User: The target is an SRPBCC domain-containing protein from Gammaproteobacteria.

Target sequence: MLKRYLVDEVTDTRASRKQAFKLFADAENWSSWCSVVRHARLLNGGWRPGALLLFVADLPRLPPAPVVVKVLEYKENERITWGLQLPFARVIHRFTFIDDEQGGCRVHQEEWSEGLMTLLTWPAGKLIHRFDTRFAAEYAAMF

Starting minibinder sequence: MREEFDRLLREARELAERSGGNPDVEQAARQVERLHRIVQYLNLDSPEDREIYEAYVTIARLLVAAARAALARQ

Co-folded model of the target and the binder:
């Protein structure tokens, strides 16, 4: 049906793929380095398909917004994908961790919406891009 | 404290049954069910989790209101 990419960006880090993934996967630690995350945790155990990830988005000039997503794919040191189910749409967010040629890691961040009412995600698209861009920048700065 | 969310879920399901397959009403009810499952993981003794819970109750109220409006239009 309709598909709309909201984010398709690569972030380079000097960290190894394992180090980059380890920092990312420690969701409870996101708030310690990411200014746009007030809180984050897995609600029902650890990372696995079907796990629920809660994070509270904290963008400037907006109220904090809790978001719970379902993990769709977890491949240790390689890829994490999650989805947010909305009426007649869903938003998919995928991070792929790729070795570079210098011992570092490139992190490919993709986020897109799918479904009949993908246009209903239009007002949030700019907010999503701001969140994701800031998250990626602050994540990279940890290395 | 959880009684309102339970009531909202029951109402959402009843609206969906009365709708005879109206997709707007069905989708709203599915979202209320999803949110109800999510809030079961919150610890309401935690002030932070209470704030999150109250945000989801507000969303559930809006979803039920939207379902009522959709049913009234059919």
């Amino acid at each position: 049906m309709l598909k709309r990419y909201l984010v398709d960006e690569v972030t380079d880090t000097r960290a190894s793929r394992k180090q980059a993934f380890k920092l990312f996967a420690d969701a409870e630690n996101w708030s310690s380095w990411c200014s746009v995350v007030r809180h984050a945790r897995l609600l029902n155990g650890g990372w696995r398909p079907g796990a629920l990830l809660l994070f509270v988005a904290d963008l400037p000039r907006l109220p904090p917004a809790p978001v719970v997503v379902k993990v769709l794919e977890y491949k240790e040191n390689e890829r994490i994908t999650w989805g947010l189910q909305l009426p007649f749409a869903r938003v998919i967010h995928r991070f792929t961790f790729i070795d570079d040629e210098q011992g570092g890691c490139r992190v490919h961040q993709e986020e897109w919406s799918e479904g009949l009412m993908t246009l209903l995600t239009w007002p949030a698209g700019k907010l999503i891009h701001r969140f994701d861009t800031r998250f990626a920048a602050e994540y990279a700065a940890m290395f | 404290m959880r009684e309102e969310f339970d009531r909202l879920l029951r109402e959402a399901r009843e609206l969906a049954e009365r709708s005879g397959g109206n997709p707007d009403v069905e989708q709203a009810a599915r979202q209320v069910e999803r949110l109800h499952r999510i809030v079961q993981y919150l610890n309401l003794d935690s002030p932070e989790d209470r704030e999150i819970y109250e945000a989801y109750v507000t969303i559930a109220r809006l979803l039920v209101a939207a379902a009522r409006a959709a049913l009234a239009r059919q």

Advisor: All structures and binding outcomes here are computed rather than measured, so they may be mistaken.

User: What does D49Q, in the binder's third helix, do to the starting design?

Advisor: Predicted binding is far weaker with D49Q. In the starting design, D49 forms a salt bridge with target R41. Glutamine can make hydrogen bonds but has no negative charge to pair with arginine, and the mutant cannot be placed reliably on the target. The charge pair probably helps hold the binder in position.

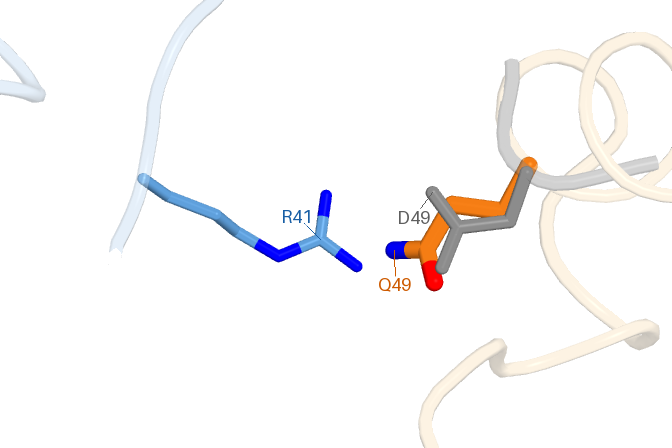
D49Q is overlaid on the earlier design's pose near target R41, with the old side chain in gray, the new one in orange and the target residue in blue. In every panel, a dashed line is a polar contact in that particular model; the text goes by what most predictions agree on, which may be fewer bonds.

User: How about Q31I, in the second helix?

Advisor: This mutant is a much poorer predicted binder than the start. Binder Q31 rests against target L86 and P87, where a strand runs into a loop. Isoleucine might seem suited to such nonpolar neighbors, yet no dependable binding arrangement emerges. The site may need glutamine's polar tip or its flexible, unbranched stem.

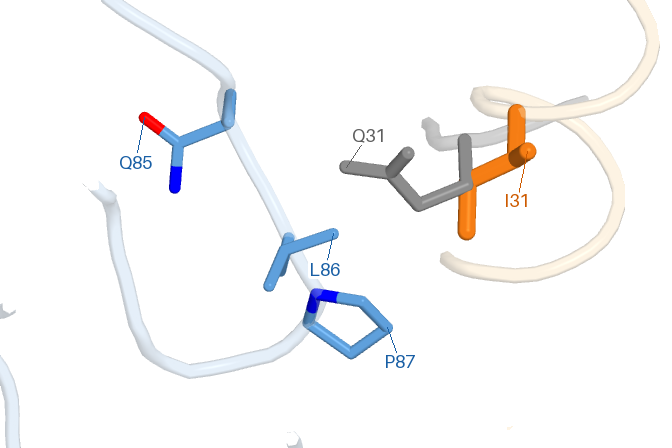
Q31I is shown with target Q85, L86 and P87.

User: What happens with Y41A, farther along that helix?

Advisor: Predicted affinity falls sharply. The binder's Y41 lies against target L43, N44 and L52, where a broad ring can cover the leucine side chains. Alanine leaves only a methyl group, and the binder's placement becomes uncertain, likely because that coverage is lost.

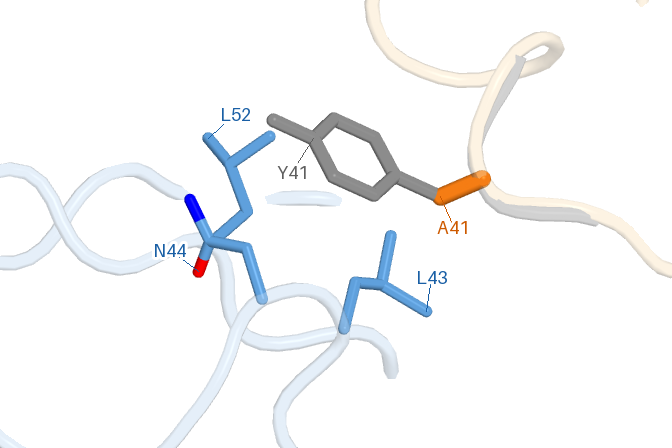
Y41A is superimposed on the earlier design's pose beside target L43, N44 and L52.

User: Back in the third helix, how does D49E compare?

Advisor: Predicted binding is about the same, so the starting design remains the current lead. E49 keeps the salt bridge with target R41, and its longer side chain also touches and hydrogen-bonds to target H39. Elsewhere, binder Y41 gains a backbone hydrogen bond with target R41, and binder I52 meets target L54. In exchange, binder Q27, Q31 and A55 lose contact with target F88, P87 and P66, respectively, so gains and losses may cancel. Taken with D49Q, this suggests that charge matters more than length here.

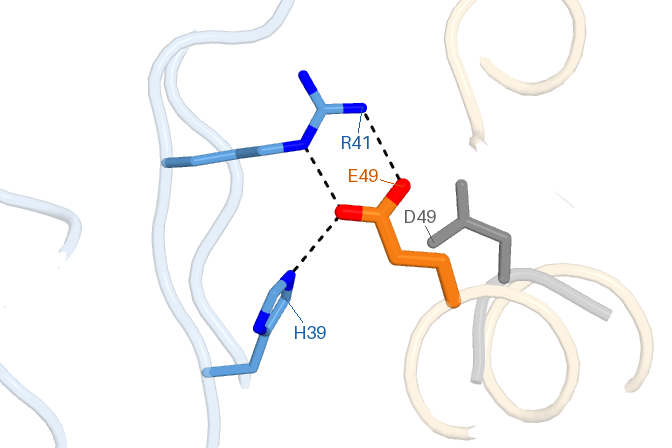
D49E appears with target H39 and R41.

User: And Y41E, in the second helix?

Advisor: It underperforms the current lead in silico by a wide margin. The ring that meets target L43, N44 and L52 is gone, and no convincing complex is predicted. Glutamate is longer than alanine, but its charge is a poor match for leucines. Both replacements point to a need for a large, mostly nonpolar side chain.

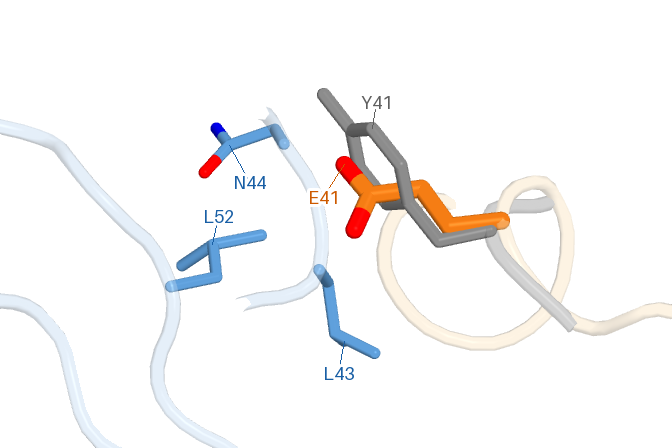
Y41E is laid over the earlier design's pose next to target L43, N44 and L52.

User: What does R34A do in the same helix?

Advisor: The mutant is predicted to bind worse. In the current lead, R34 hydrogen-bonds to the backbone of target V68. Alanine's side chain has neither the reach nor a hydrogen-bond donor, and the binding mode becomes unclear. Losing a long polar side chain is a plausible cause, though that particular bond need not be essential.

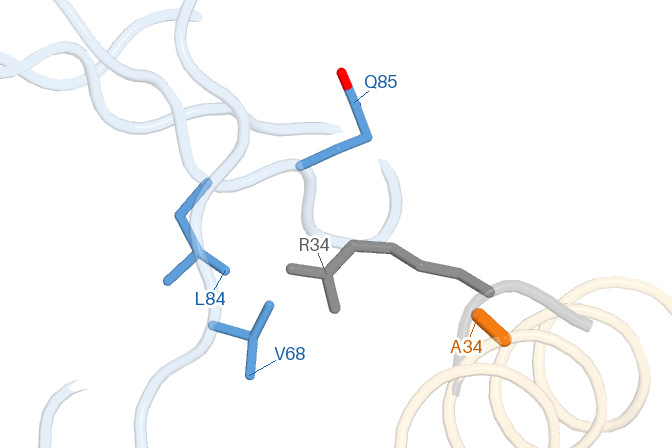
R34A is shown with target V68, L84 and Q85.

User: How does Y56D, in the third helix, fare?

Advisor: Predicted affinity falls steeply. Binder Y56 lies against target P66 and hydrogen-bonds to the backbone of target V68. Aromatic rings sit well on proline, and tyrosine holds its hydroxyl far from the helix. Aspartate is short and charged and probably fills neither role, and the mutant has no well-defined position on the target.

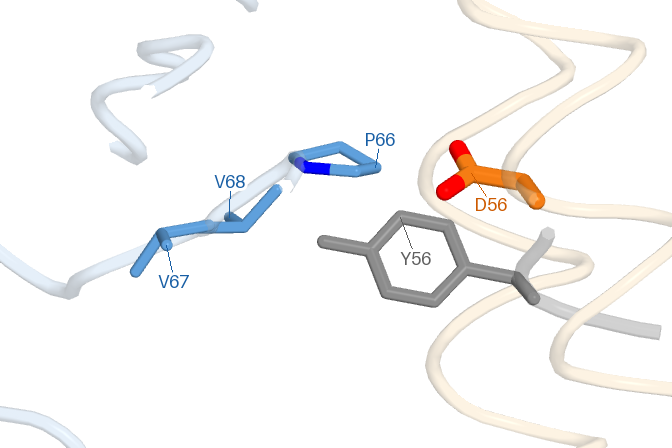
Y56D is drawn beside target P66, V67 and V68.

User: What about I38V, in the second helix?

Advisor: Predicted binding is essentially unchanged, and the current lead keeps I38. Both isoleucine and valine contact target V68. Valine is a carbon smaller but still branched and nonpolar, which appears to be enough.

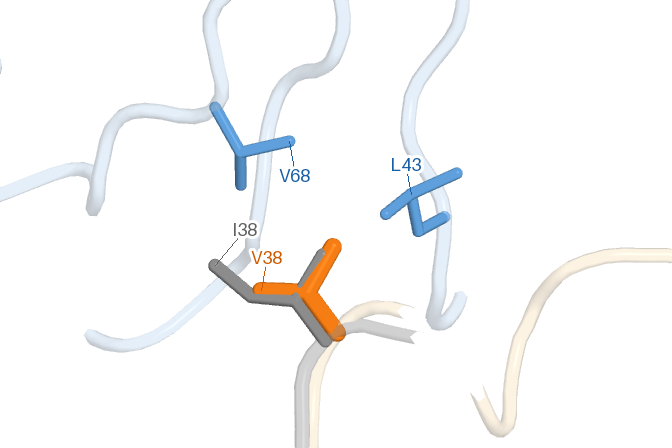
I38V appears with target L43 and V68.

User: What is the effect of I59R, in the third helix?

Advisor: I59R is a better predicted binder and becomes the current lead. Binder I59 has no consistent contact with the target, whereas R59 hydrogen-bonds to the backbone of target P66. Arginine carries hydrogen-bond donors at the end of a long, flexible chain, so the gain likely comes from reaching a backbone carbonyl that isoleucine cannot use.

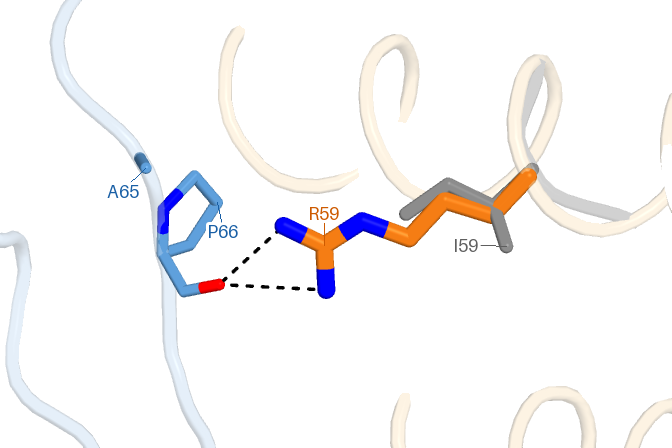
I59R is shown with target A65 and P66.

User: With I59R carried forward, what does A55V do, one turn away?

Advisor: Predicted affinity holds about level, so A55 stays. Valine touches target P66, as alanine does. However, binder Q31 loses contact with target L86, and binder R34 leaves target Q85, its partner in the current lead. Binder Y56 also loses its hydrogen bond to the target V68 backbone. The extra bulk seems to shift the interface without any net benefit.

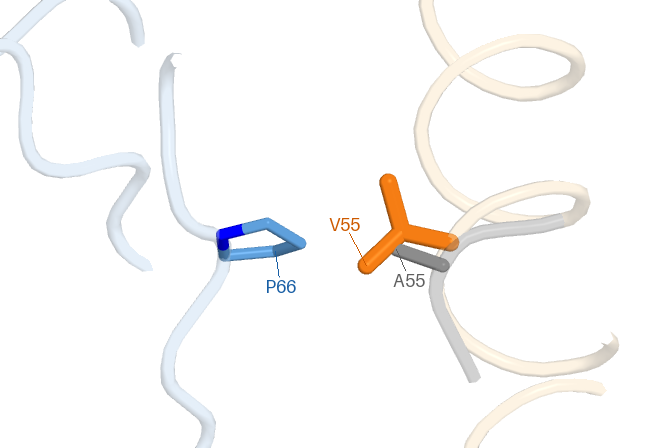
A55V is drawn next to target P66.

User: How does Q27A, in the second helix, turn out?

Advisor: Predicted binding is far stronger, making Q27A+I59R the current lead. Before the replacement, binder Q27 contacts target F88, while A27 sits against both P87 and F88. A small nonpolar side chain probably lets this proline and phenylalanine loop settle against the helix without having to accommodate a polar amide.

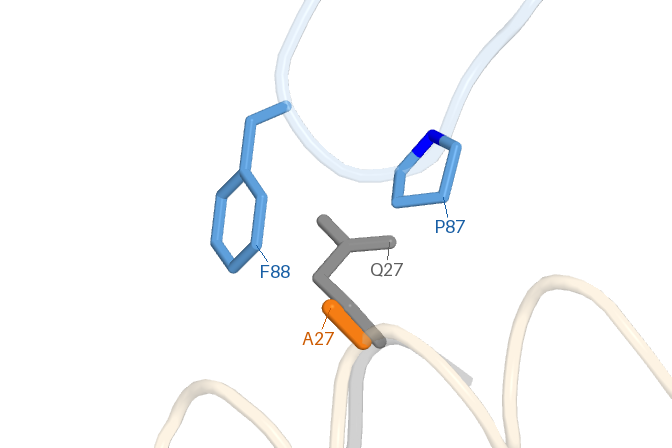
Q27A appears with target P87 and F88.

User: What does L35H, also in the second helix, do on that background?

Advisor: It outperforms the current lead in silico and is carried forward, giving Q27A+L35H+I59R. Neither leucine nor histidine at this binder position makes lasting contact with the target, so the contacts do not explain the gain.

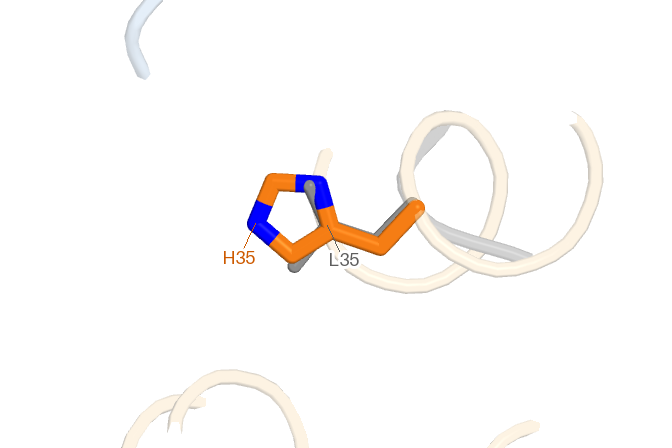
L35H is shown with no target residue near enough to draw.

User: And Y56H, in the third helix?

Advisor: This mutant is predicted to bind much worse than the current lead. Where binder Y56 covers target P66 and bonds to the V68 backbone, H56 only grazes those residues. Binder R34 also moves from target Q85 to a hydrogen bond with the V68 backbone, which evidently does not compensate. Together with Y56D, this suggests that the site needs tyrosine's size and reach, and that a smaller aromatic ring is insufficient.

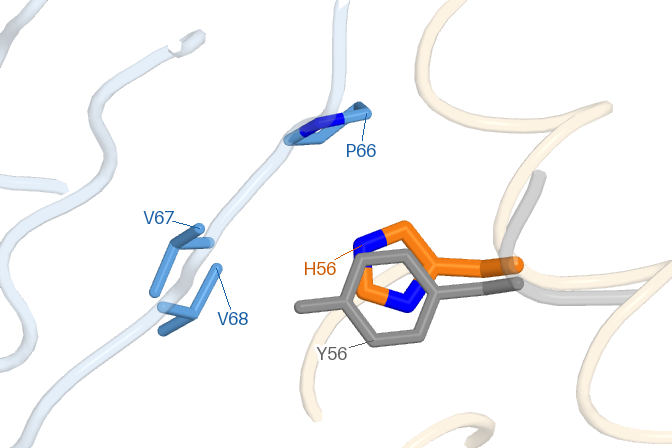
Y56H is drawn with target P66, V67 and V68.

User: How does R34Q, in the second helix, compare?

Advisor: It performs about equally in silico, and R34 is retained. Binder R34 leans on target Q85, while Q34 scarcely reaches it, so that contact seems to contribute little. Since alanine lowers predicted binding and glutamine does not, a fairly long polar side chain may suffice, even without a charge. That inference is tentative, because the two replacements are made in different backgrounds.

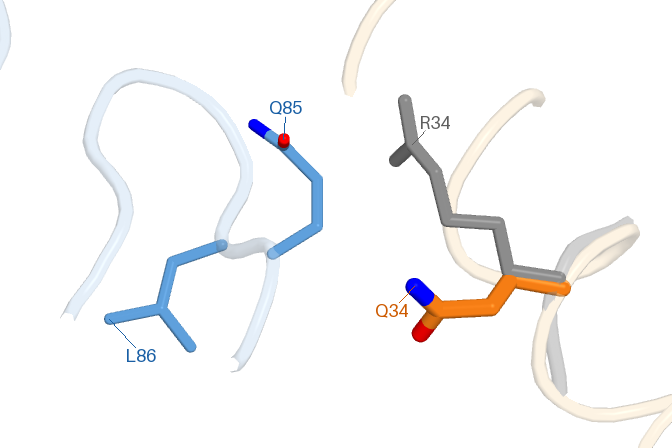
R34Q appears beside target Q85 and L86.

User: What happens with I52H, in the third helix?

Advisor: Predicted affinity falls a long way. Binder I52 nestles against target L54, V56 and P66, a nonpolar patch on the strands. Histidine's flat, polar ring is probably a poor fit in both shape and chemistry, and the predictions give no trustworthy placement for the mutant.

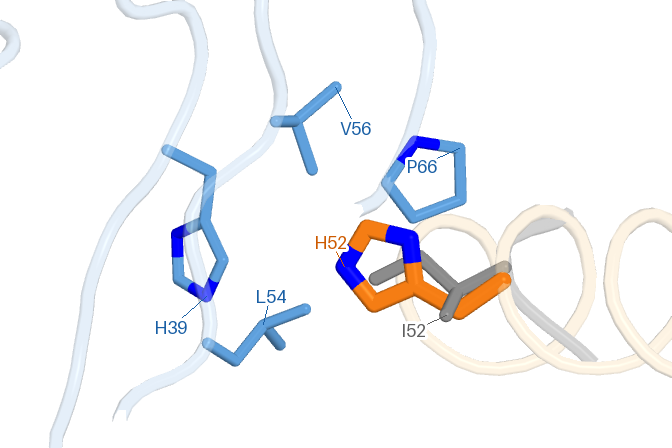
I52H is overlaid on the earlier design's pose with target H39, L54, V56 and P66.

User: What about R59I, in the same helix?

Advisor: Predicted binding is weaker, so R59 stays. Restoring isoleucine removes both the hydrogen bond to the target P66 backbone and the packing against that proline, with no stable contact in their place. Arginine thus appears to keep contributing when A27 and H35 are present.

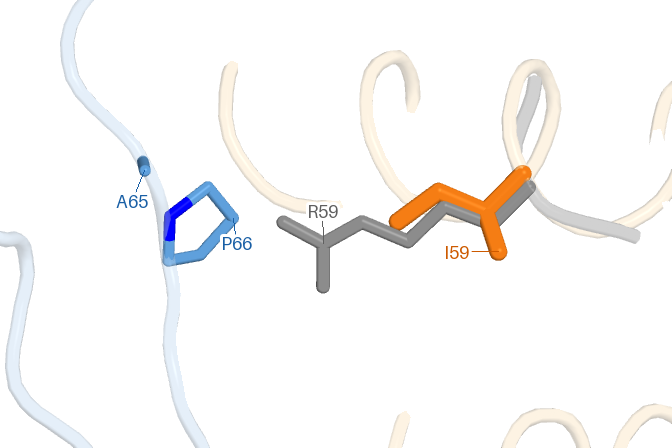
R59I is shown with target A65 and P66.

User: Which design is best overall?

Advisor: Q27A+L35H+I59R is the best. It is predicted to bind far better than the start, and its interface is modelled with confidence.

Final sequence: MREEFDRLLREARELAERSGGNPDVEAAARQVERHHRIVQYLNLDSPEDREIYEAYVTRARLLVAAARAALARQ

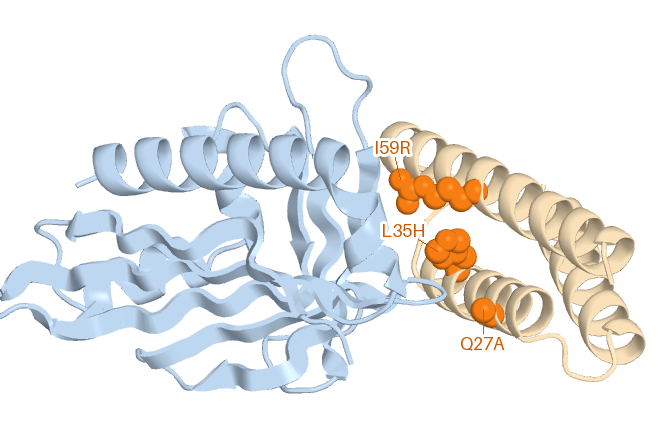
The whole final complex is shown with the target in pale blue, the binder in pale orange and the side chains of Q27A+L35H+I59R as orange spheres.

User: What does this target want from a binder?

Advisor: The predictions favor close nonpolar packing, supported by a salt bridge and by hydrogen bonds to the target's backbone. On the binder's third helix, that means an acid, D or E, at position 49 for target R41, and a branched hydrophobic residue such as I52 for target L54, V56 and P66. Binder Y56 supplies a ring for target P66 and a hydroxyl for the V68 backbone, while binder R59 supplies a long donor for the P66 backbone.

On the second helix, they favor a small residue at position 27 against target P87 and F88, and a large ring such as Y41 over target L43, N44 and L52. Glutamine suits position 31, where in the final model it touches target L86 and P87 and hydrogen-bonds to the Q85 backbone. Binder H35 is favored for reasons the contacts leave open. There is some latitude for R or Q at binder position 34, I or V at 38, and A or V at 55.

The predictions argue against neutralizing binder position 49, putting a polar ring at 52, or exchanging either Y41 or Y56 for a smaller or charged residue. They also disfavor isoleucine at 31 or 59, glutamine at 27 and alanine at 34.